Minibinder design against a dihydrodipicolinate synthase family protein

The target is a dihydrodipicolinate synthase family protein from Eubacteriales, possibly just one domain of it. The site centers on two of its strands and the adjoining loops, and the binder has 81 residues. All structures and outcomes here are computed predictions, so real binding may differ.

Target sequence: MNTEFIKGIIVPILTPVDKNEVIDEGKMRKQVDFVIDGGFSGILAFGSNGEFYMTEEDEMMKALKIMLNHASGRVPVYMGIGAISTKKCIRIAKAAAAAGADGISVLQPMFLKPTEEELYLHFKRIADAVSDTPMLLYNNPG

Starting binder: GWVVLIPLSIYDEDGKLVLVLLPVAPQRPEEVDLEIARAIAREALRSLGARDPRFERSENEVTATFRIGDERYTGVATLPR

Structure prediction before any mutation:
């Protein structure tokens, strides 16, 4: 699996919604343009647990596809996956990979403070399940 | 494979979070120390056009104060666990 394209600075963006909580595609496209015009190296959708929990899976895939289509290969688009059960994370990670996400980033569980070993196994199982898709690892505020 | 990110949170003079950047670290997680985090943060700030960055370190954080134009900001990078 090639991860050499994953470099530089990735920018997390929120999925904009209108007053009816429907995805605002125009604002989303503007956010994508901001990242590209700023010379940044990638976009992370759903990079916070709060946003992830508030969004239905089909709406997440819709948002991801809009970002991928508008970015049109100019920068990688990564999908954040919230800290739910390992099994559910795997399902969503597979859907994101099938939709064309350039990588995934799994947020650590927010309900419980897992041990280091439990957290490692959680990430490892997800990575193994989508082994063709790069996985981003970072320390999300502890 | 695994790719390591070093979150860099940027605050304005009032302490309001105004930007988060996720620089990619080329090292393995266990190899990232404060000096590597500072270097990554410095490069990220240079890419923003930051001027006069001044770095301070604590046990697991690198803090930078810097300017963009006439405005002052603070950036905080936290080491991977």
């Amino acid at each position: 699996m090639n991860t050499e394209f994953i470099k530089g600075i990735i920018v997390p963006i929120l999925t904009p919604v209108d007053k009816n909580e429907v995805i605002d595609e125009g604002k989303m496209r503007k956010q994508v343009d901001f990242v590209i015009d700023g010379g940044f190296s990638g976009i992370l959708a759903f990079g916070s647990n709060g946003e992830f929990y508030m969004t239905e899976e089909d709406e997440m895939m819709k948002a991801l596809k809009i970002m991928l289509n508008h970015a049109s290969g100019r920068v990688p688009v990564y999908m954040g996956i919230g800290a739910i059960s390992t099994k559910k994370c795997i399902r969503i990670a597979k859907a994101a990979a099938a939709a064309g996400a350039d990588g995934i980033s799994v947020l650590q569980p927010m309900f419980l403070k897992p041990t280091e070993e439990e957290l490692y196994l959680h990430f490892k199982r997800i990575a193994d399940a989508v082994s063709d898709t790069p996985m981003l690892l970072y320390n999300n505020p502890g | 494979g695994w790719v390591v990110l070093i979150p860099l949170s940027i605050y304005d003079e009032d302490g309001k979070l105004v930007l988060v950047l996720l620089p990619v670290a080329p090292q393995r997680p266990e190899e990232v120390d404060l000096e590597i985090a500072r270097a990554i943060a410095r490069e990220a700030l240079r890419s923003l056009g930051a001027r006069d960055p001044r770095f301070e370190r604590s046990e697991n954080e690198v803090t930078a104060t810097f300017r963009i134009g006439d405005e002052r900001y603070t950036g905080v990078a936290t080491l991977p666990r």

At the start, the binder's first strand forms backbone hydrogen bonds with target Met135 and Leu137, and its second with target Gly8 and Ile10. A binder helix rests against target Ile9 and Phe40. Replacements are always in the binder, and each step is compared with the parent, meaning the best design so far.

1. L22R and P80A. Binder Leu22, in the second strand, lies against target Ile10, Pro12 and Leu44 and shares a backbone hydrogen bond with Ile10. Binder Pro80, in the tail, grazes target Asn139. The pair is predicted to weaken binding, and no reliable pose emerges. A charge in that greasy patch is a plausible cause. The starting design remains the parent.

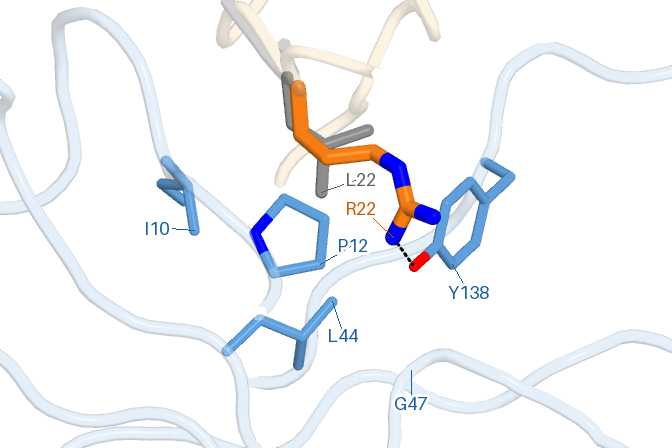
L22R near target Ile10, Pro12 and Leu44, with the old side chain gray, the new one orange and target residues blue. Each close-up shows one of several predicted models, with close polar atoms joined by dashes; a bond that most other predictions lack is treated as absent in the text.

2. L22Q and P80K. These replace the same leucine on the target's hydrophobic patch and the same proline beside target Asn139. The variant scores below the parent and is dropped, again without a dependable pose. Glutamine is neutral, so even uncharged polarity may suit the patch poorly, though the tail replacement could contribute.

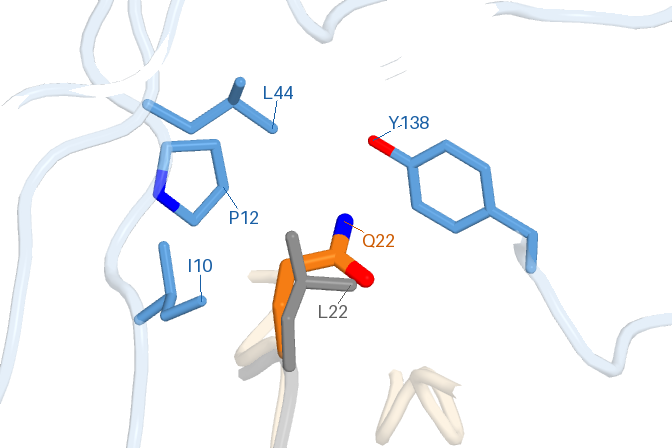
L22Q beside target Ile10, Pro12, Leu44 and Tyr138.

3. L21I and L22F. Binder Leu21 touches target Ile9 and Phe40, while its neighbor Leu22 faces target Ile10, Pro12 and Leu44. This combination is expected to hurt and is not kept. Its placement is uncertain. Both new side chains are hydrophobic, which suggests that shape matters as well as greasiness.

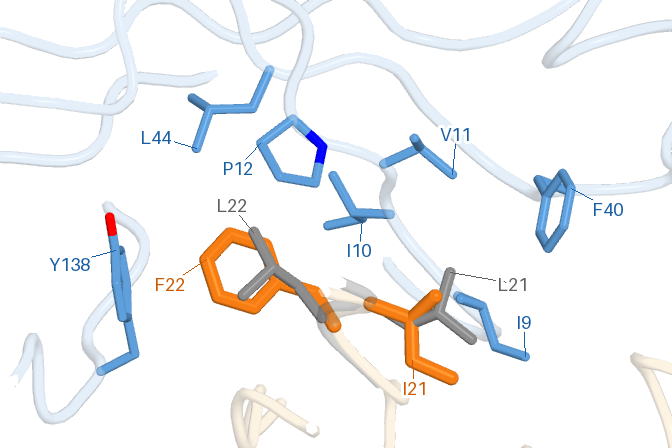
L21I and L22F laid onto the parent's pose, near target Ile9, Ile10, Pro12 and Phe40.

4. L5Y and L22V. Binder Leu5, in the first strand, contacts target Leu136 and Tyr138 and pairs its backbone with Leu137. Leu22 is again the residue over target Ile10. The design is predicted to bind worse, so the parent stays. With no trustworthy pose, I can only guess that tyrosine crowds its spot or valine underfills its own.

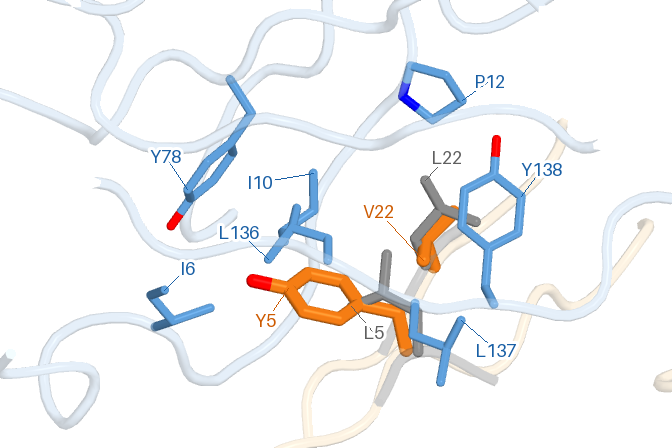
L5Y and L22V overlaid on the parent's pose, with target Ile10, Pro12, Leu136 and Tyr138.

5. L19P and I40Q. Neither binder Leu19, in the second strand, nor binder Ile40, in the helix, has a lasting target contact. The variant scores above the parent and takes its place. Pro19 only brushes target Pro12 and Gln40 stays clear, but the pose shifts. Binder Val20 now meets target Ile9, while Leu21 bonds to the target Ile10 backbone and touches Tyr138. Binder Leu5 and Pro7 lose target Tyr138, and Val3 loses its bond to Met135. The second strand seems to have slid by one residue, perhaps because proline disfavors the old pairing, though neither replacement is tested alone.

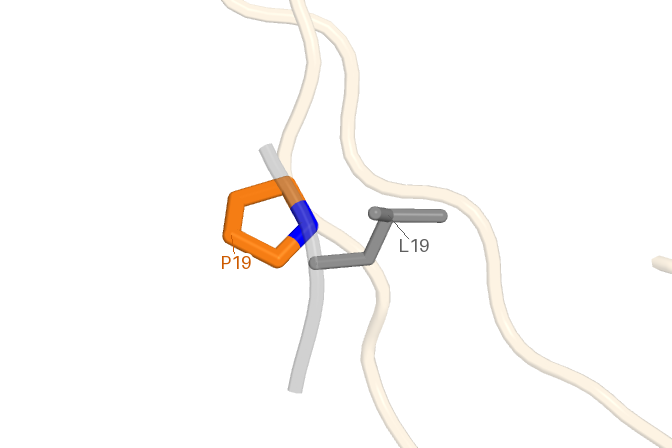
L19P, with no target residue near enough to draw.

6. V3G and L48R. Binder Val3 sits against target Thr3, Ile6 and Leu136, with a backbone bond to Leu137. Binder Leu48, on the helix, covers target Ile9, Gly39 and Phe40. Together they are predicted to weaken binding greatly and are discarded. No clear pose results. Glycine removes a side chain and may loosen the strand, while arginine brings charge to a nonpolar surface.

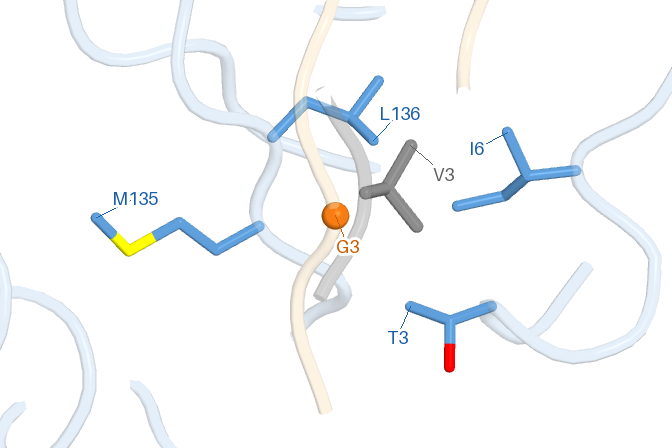
V3G beside target Thr3, Ile6, Met135 and Leu136.

7. V20S and E43D. Binder Val20 rests on target Ile9, whereas Glu43 in the binder helix has no steady partner on the target. The pair is expected to hurt, and the parent is unchanged. The binding mode is unresolved. Serine probably covers Ile9 less well, and aspartate is a poorer helix former than glutamate.

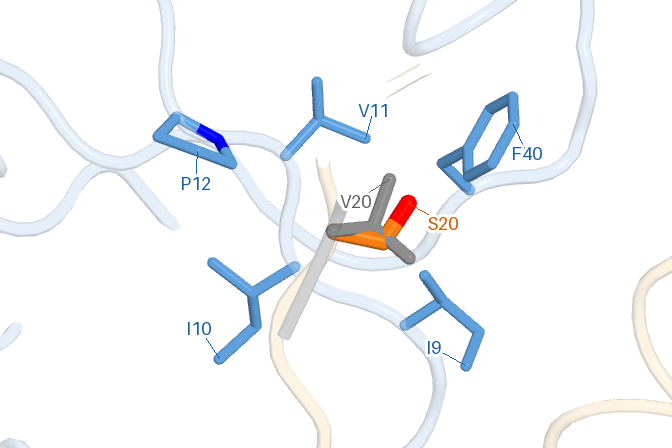
V20S near target Ile9, Val11 and Phe40.

8. P23I and L48Q. In the shifted pose, binder Pro23 lies against target Ile6, Lys7 and Ile10, and Leu48 covers target Ile9, Gly39 and Phe40. This variant scores far below the parent and is set aside, with no convincing pose. I suspect the polar replacement at 48, but isoleucine could also be too bulky at 23.

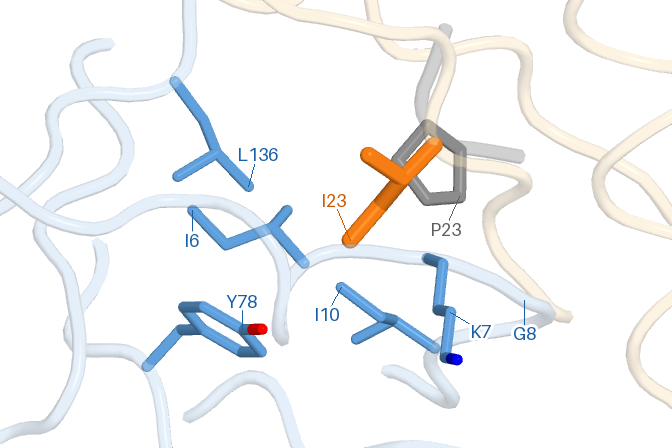
P23I among target Ile6, Lys7, Gly8 and Ile10.

9. V18M and P23V. Binder Val18, in the second strand, makes no consistent target contact, and Pro23 touches target Ile6, Lys7 and Ile10. The design is predicted to bind much better and becomes the parent. Met18 reaches target Val11, Phe34 and Phe40. Val23 keeps proline's contacts, adds target Gly8 and forms a backbone hydrogen bond with it. Elsewhere, binder Pro7 gains target Asn140 and binder Val3 loses target Thr3. Valine has the backbone NH that proline lacks, which likely completes the strand pairing. Isoleucine has it too, so step 8 may reflect its size or the accompanying L48Q. The gain here could come from either replacement or both.

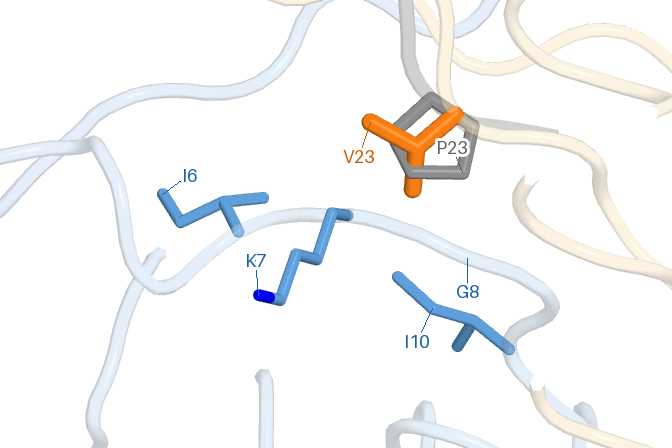
P23V with target Ile6, Lys7, Gly8 and Ile10.

10. P29D and S47T. Binder Pro29, in a loop, leans on target Leu137, and Ser47 in the binder helix skims target Gly39. These are expected to hurt badly and are not carried forward. The complex has no well-defined pose. Aspartate would put a charge beside a leucine and free a rigid loop, while threonine may strain the helix.

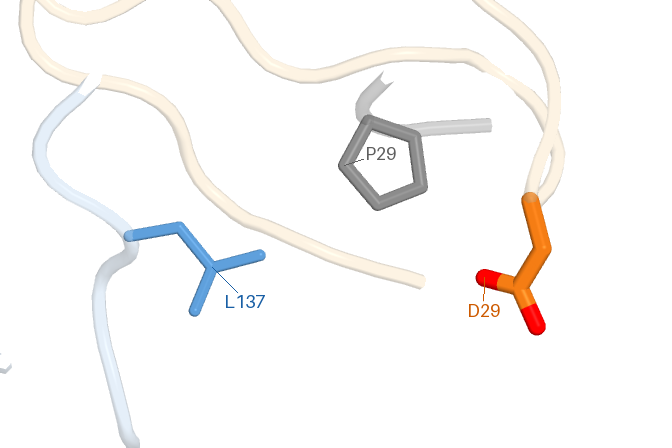
P29D superimposed on the parent's pose, beside target Leu137.

11. L5A and P19I. Binder Leu5 contacts target Leu136 and makes backbone bonds with Leu137 and Asn139, while Pro19 lightly touches target Pro12. Binding is predicted to weaken sharply, so the parent stands. The binder docks differently, with Ala5 bonded to the target Ile10 backbone and Ile19 against target Leu137. The strands have in effect traded partners, suggesting that Leu5, Pro19 or both help specify the orientation.

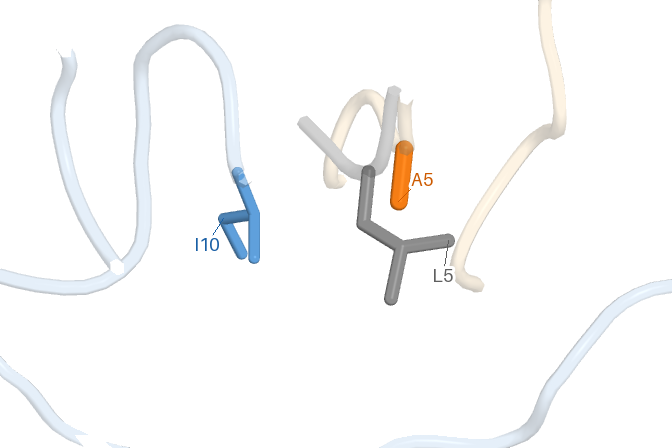
L5A near target Ile10, with the old binder laid onto the new pose.

12. V4I and L48Y. Binder Val4, in the first strand, has only glancing contact with target Leu137 and Asn139. Leu48 is the helix residue over target Ile9 and Phe40. The result scores well below the parent and is dropped. No pose is dependable. Since V4I is conservative, the likelier problem is tyrosine's large, polar-tipped ring.

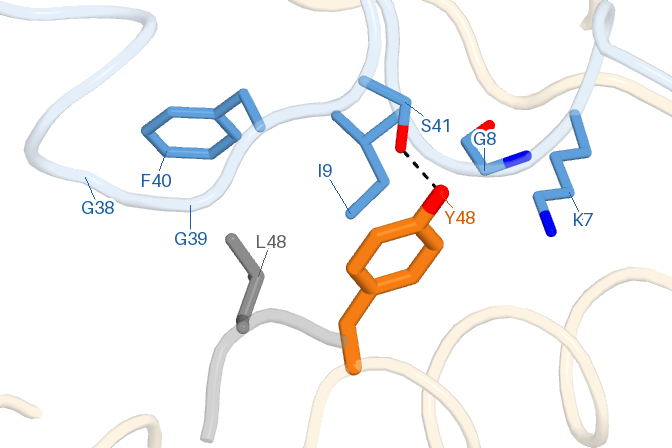
L48Y near target Ile9, Gly39 and Phe40.

13. L8K and L79K. Binder Leu8, in the first strand, meets target Ile9, and Leu79, in the last strand, just reaches target Pro141. The variant is predicted to bind much worse and is not kept. Its placement is unclear. Either lysine could disturb hydrophobic packing, at the interface or within the binder.

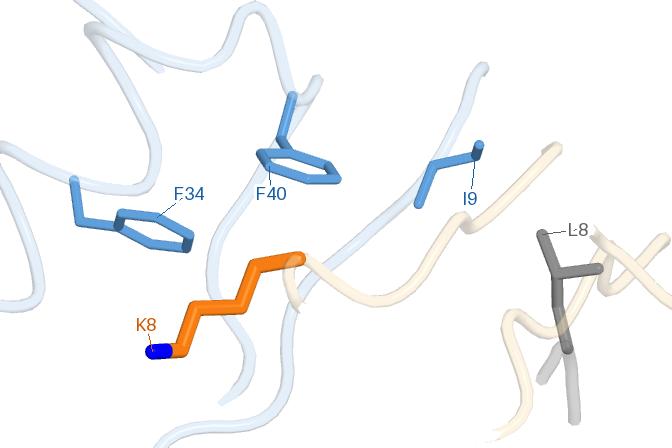
L8K laid onto the parent's pose, with target Ile9, Phe34 and Phe40.

14. L8R and L22M. Binder Leu8 touches target Ile9, while Leu22, since the strand slid, only grazes target Gly8 and Ile9. The pair is expected to hurt considerably, leaving the parent in place. Once more there is no reliable pose. Alongside step 13, this suggests that positive charge fits poorly by Ile9, although both steps carry a second replacement.

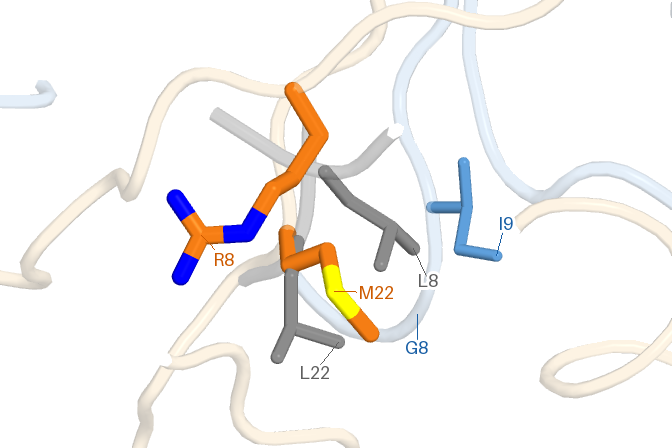
L8R and L22M near target Gly8 and Ile9.

15. P19I and L48K. Binder Pro19 brushes target Pro12, and Leu48 covers target Ile9, Gly39 and Phe40. This design scores far below the parent and is discarded. Ile19 has no steady contact, Lys48 hardly reaches target Phe40, and the pose shifts. Binder Trp2 gains target Tyr120, Phe123 and Lys124, but Pro7 loses target Asn140 and Pro141, and Leu8 loses Ile9. Leucine at 48 may anchor the helix, and losing Pro19 may add to the drift.

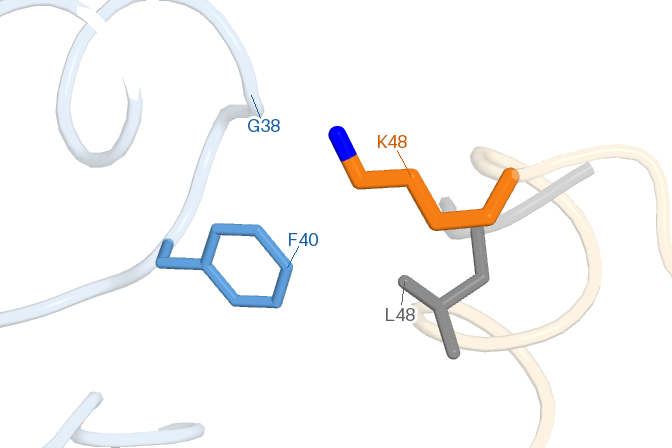
L48K near target Gly38 and Phe40, with the old binder placed on the new pose.

16. V3H and M18F. Binder Val3 contacts target Ile6 and Leu136 and bonds to the Leu137 backbone. Met18 lies against target Val11, Phe34 and Phe40. The pair is predicted to strengthen binding and gives the new parent. His3 keeps Ile6 and the backbone bond while trading Leu136 for target Thr3, and Phe18 has no steady target contact. Binder Leu5 regains target Tyr138, while Pro7 loses Asn140 and Val23 loses its packing against Gly8. Histidine may suit the partly polar edge by Thr3, but the contacts do not clearly explain the gain.

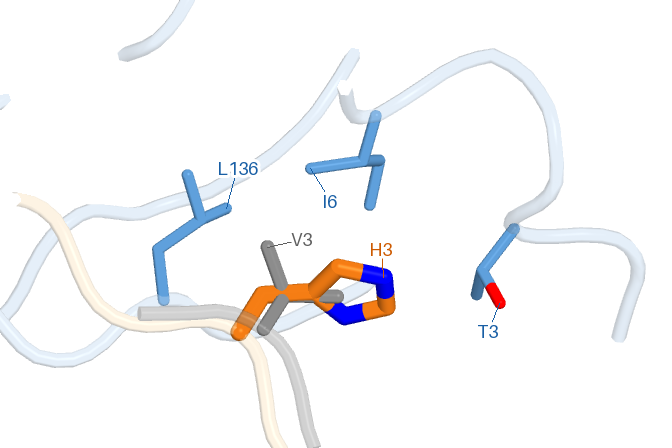
V3H beside target Thr3, Ile6 and Leu136.

17. F18M and I36T. Neither binder Phe18 nor Ile36, in the helix, holds a target contact. The variant is predicted to bind far worse, so the parent is retained. Met18 and Thr36 also stay off the target, leaving no explanation at the interface. Methionine was present in an earlier parent, so I would suspect threonine of unsettling the binder's own fold.

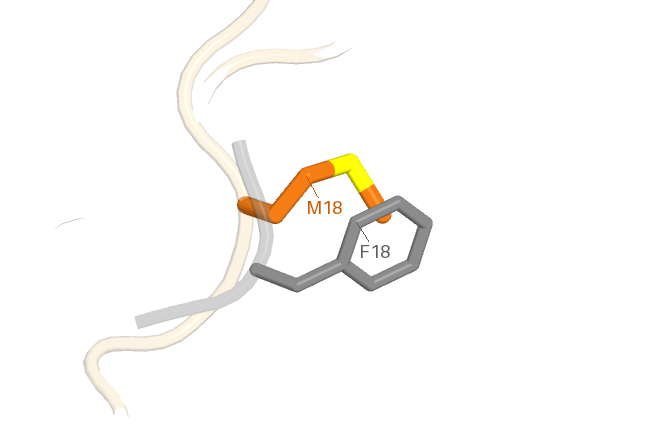
F18M, with no target residue within drawing range.

18. L21N and R81N. Binder Leu21 bonds to the target Ile10 backbone and touches Tyr138, while the terminal Arg81 has no stable target contact. The variant scores about level with the parent, which is kept. Asn21 retains the backbone bond but loses Tyr138, and Asn81 remains free. In this pose, the backbone at 21 seems to matter more than the side chain.

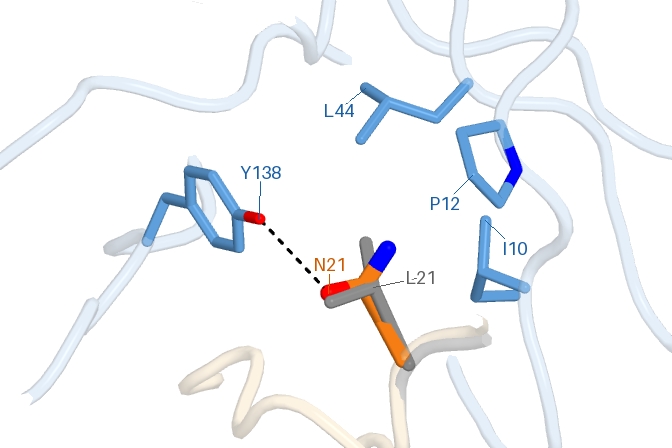
L21N near target Ile10, Pro12, Leu44 and Tyr138.

The best design overall comes from step 16 and carries V3H, V18F, L19P, P23V and I40Q relative to the start. It is predicted to bind far better than the starting design, with a confidently modelled interface.

Final binder: GWHVLIPLSIYDEDGKLFPVLLVVAPQRPEEVDLEIARAQAREALRSLGARDPRFERSENEVTATFRIGDERYTGVATLPR

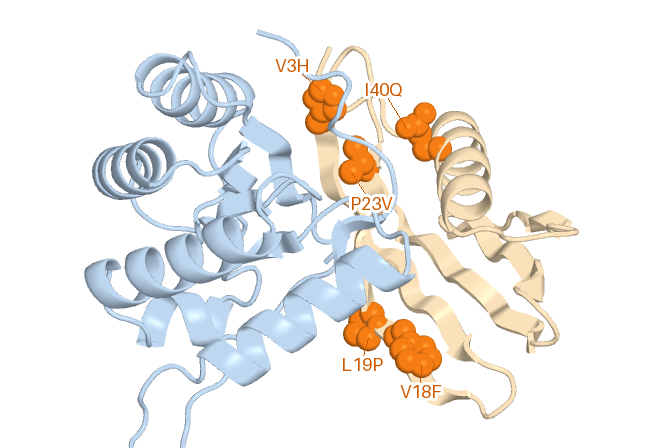
The whole final complex, with the target pale blue, the binder pale orange and side chains that differ from the start as orange spheres.

The predictions favor a binder that pairs backbones with both target strands. Binder His3 and Leu5 bond to target Leu137, Leu5 also to Asn139, Leu21 to Ile10, and Val23 to Gly8. Position 23 appears to suit a compact hydrophobic residue with a free backbone NH, and position 5 a leucine against target Leu136 and Tyr138. Position 3 accepts histidine, and 21 tolerates asparagine.

Around target Ile9 and Phe40, the predictions favor medium-sized aliphatic side chains: binder Leu8, Val20 and especially Leu48. They also favor keeping binder Pro29 against target Leu137, along with Pro19, Leu22 and Ile36, which may support the pose or fold despite little or no target contact. They disfavor charged or polar residues on the hydrophobic patches, tyrosine at 5 or 48, and cutting positions 3 and 5 down to glycine or alanine. Because every step changes two residues, these preferences for individual positions remain inferences.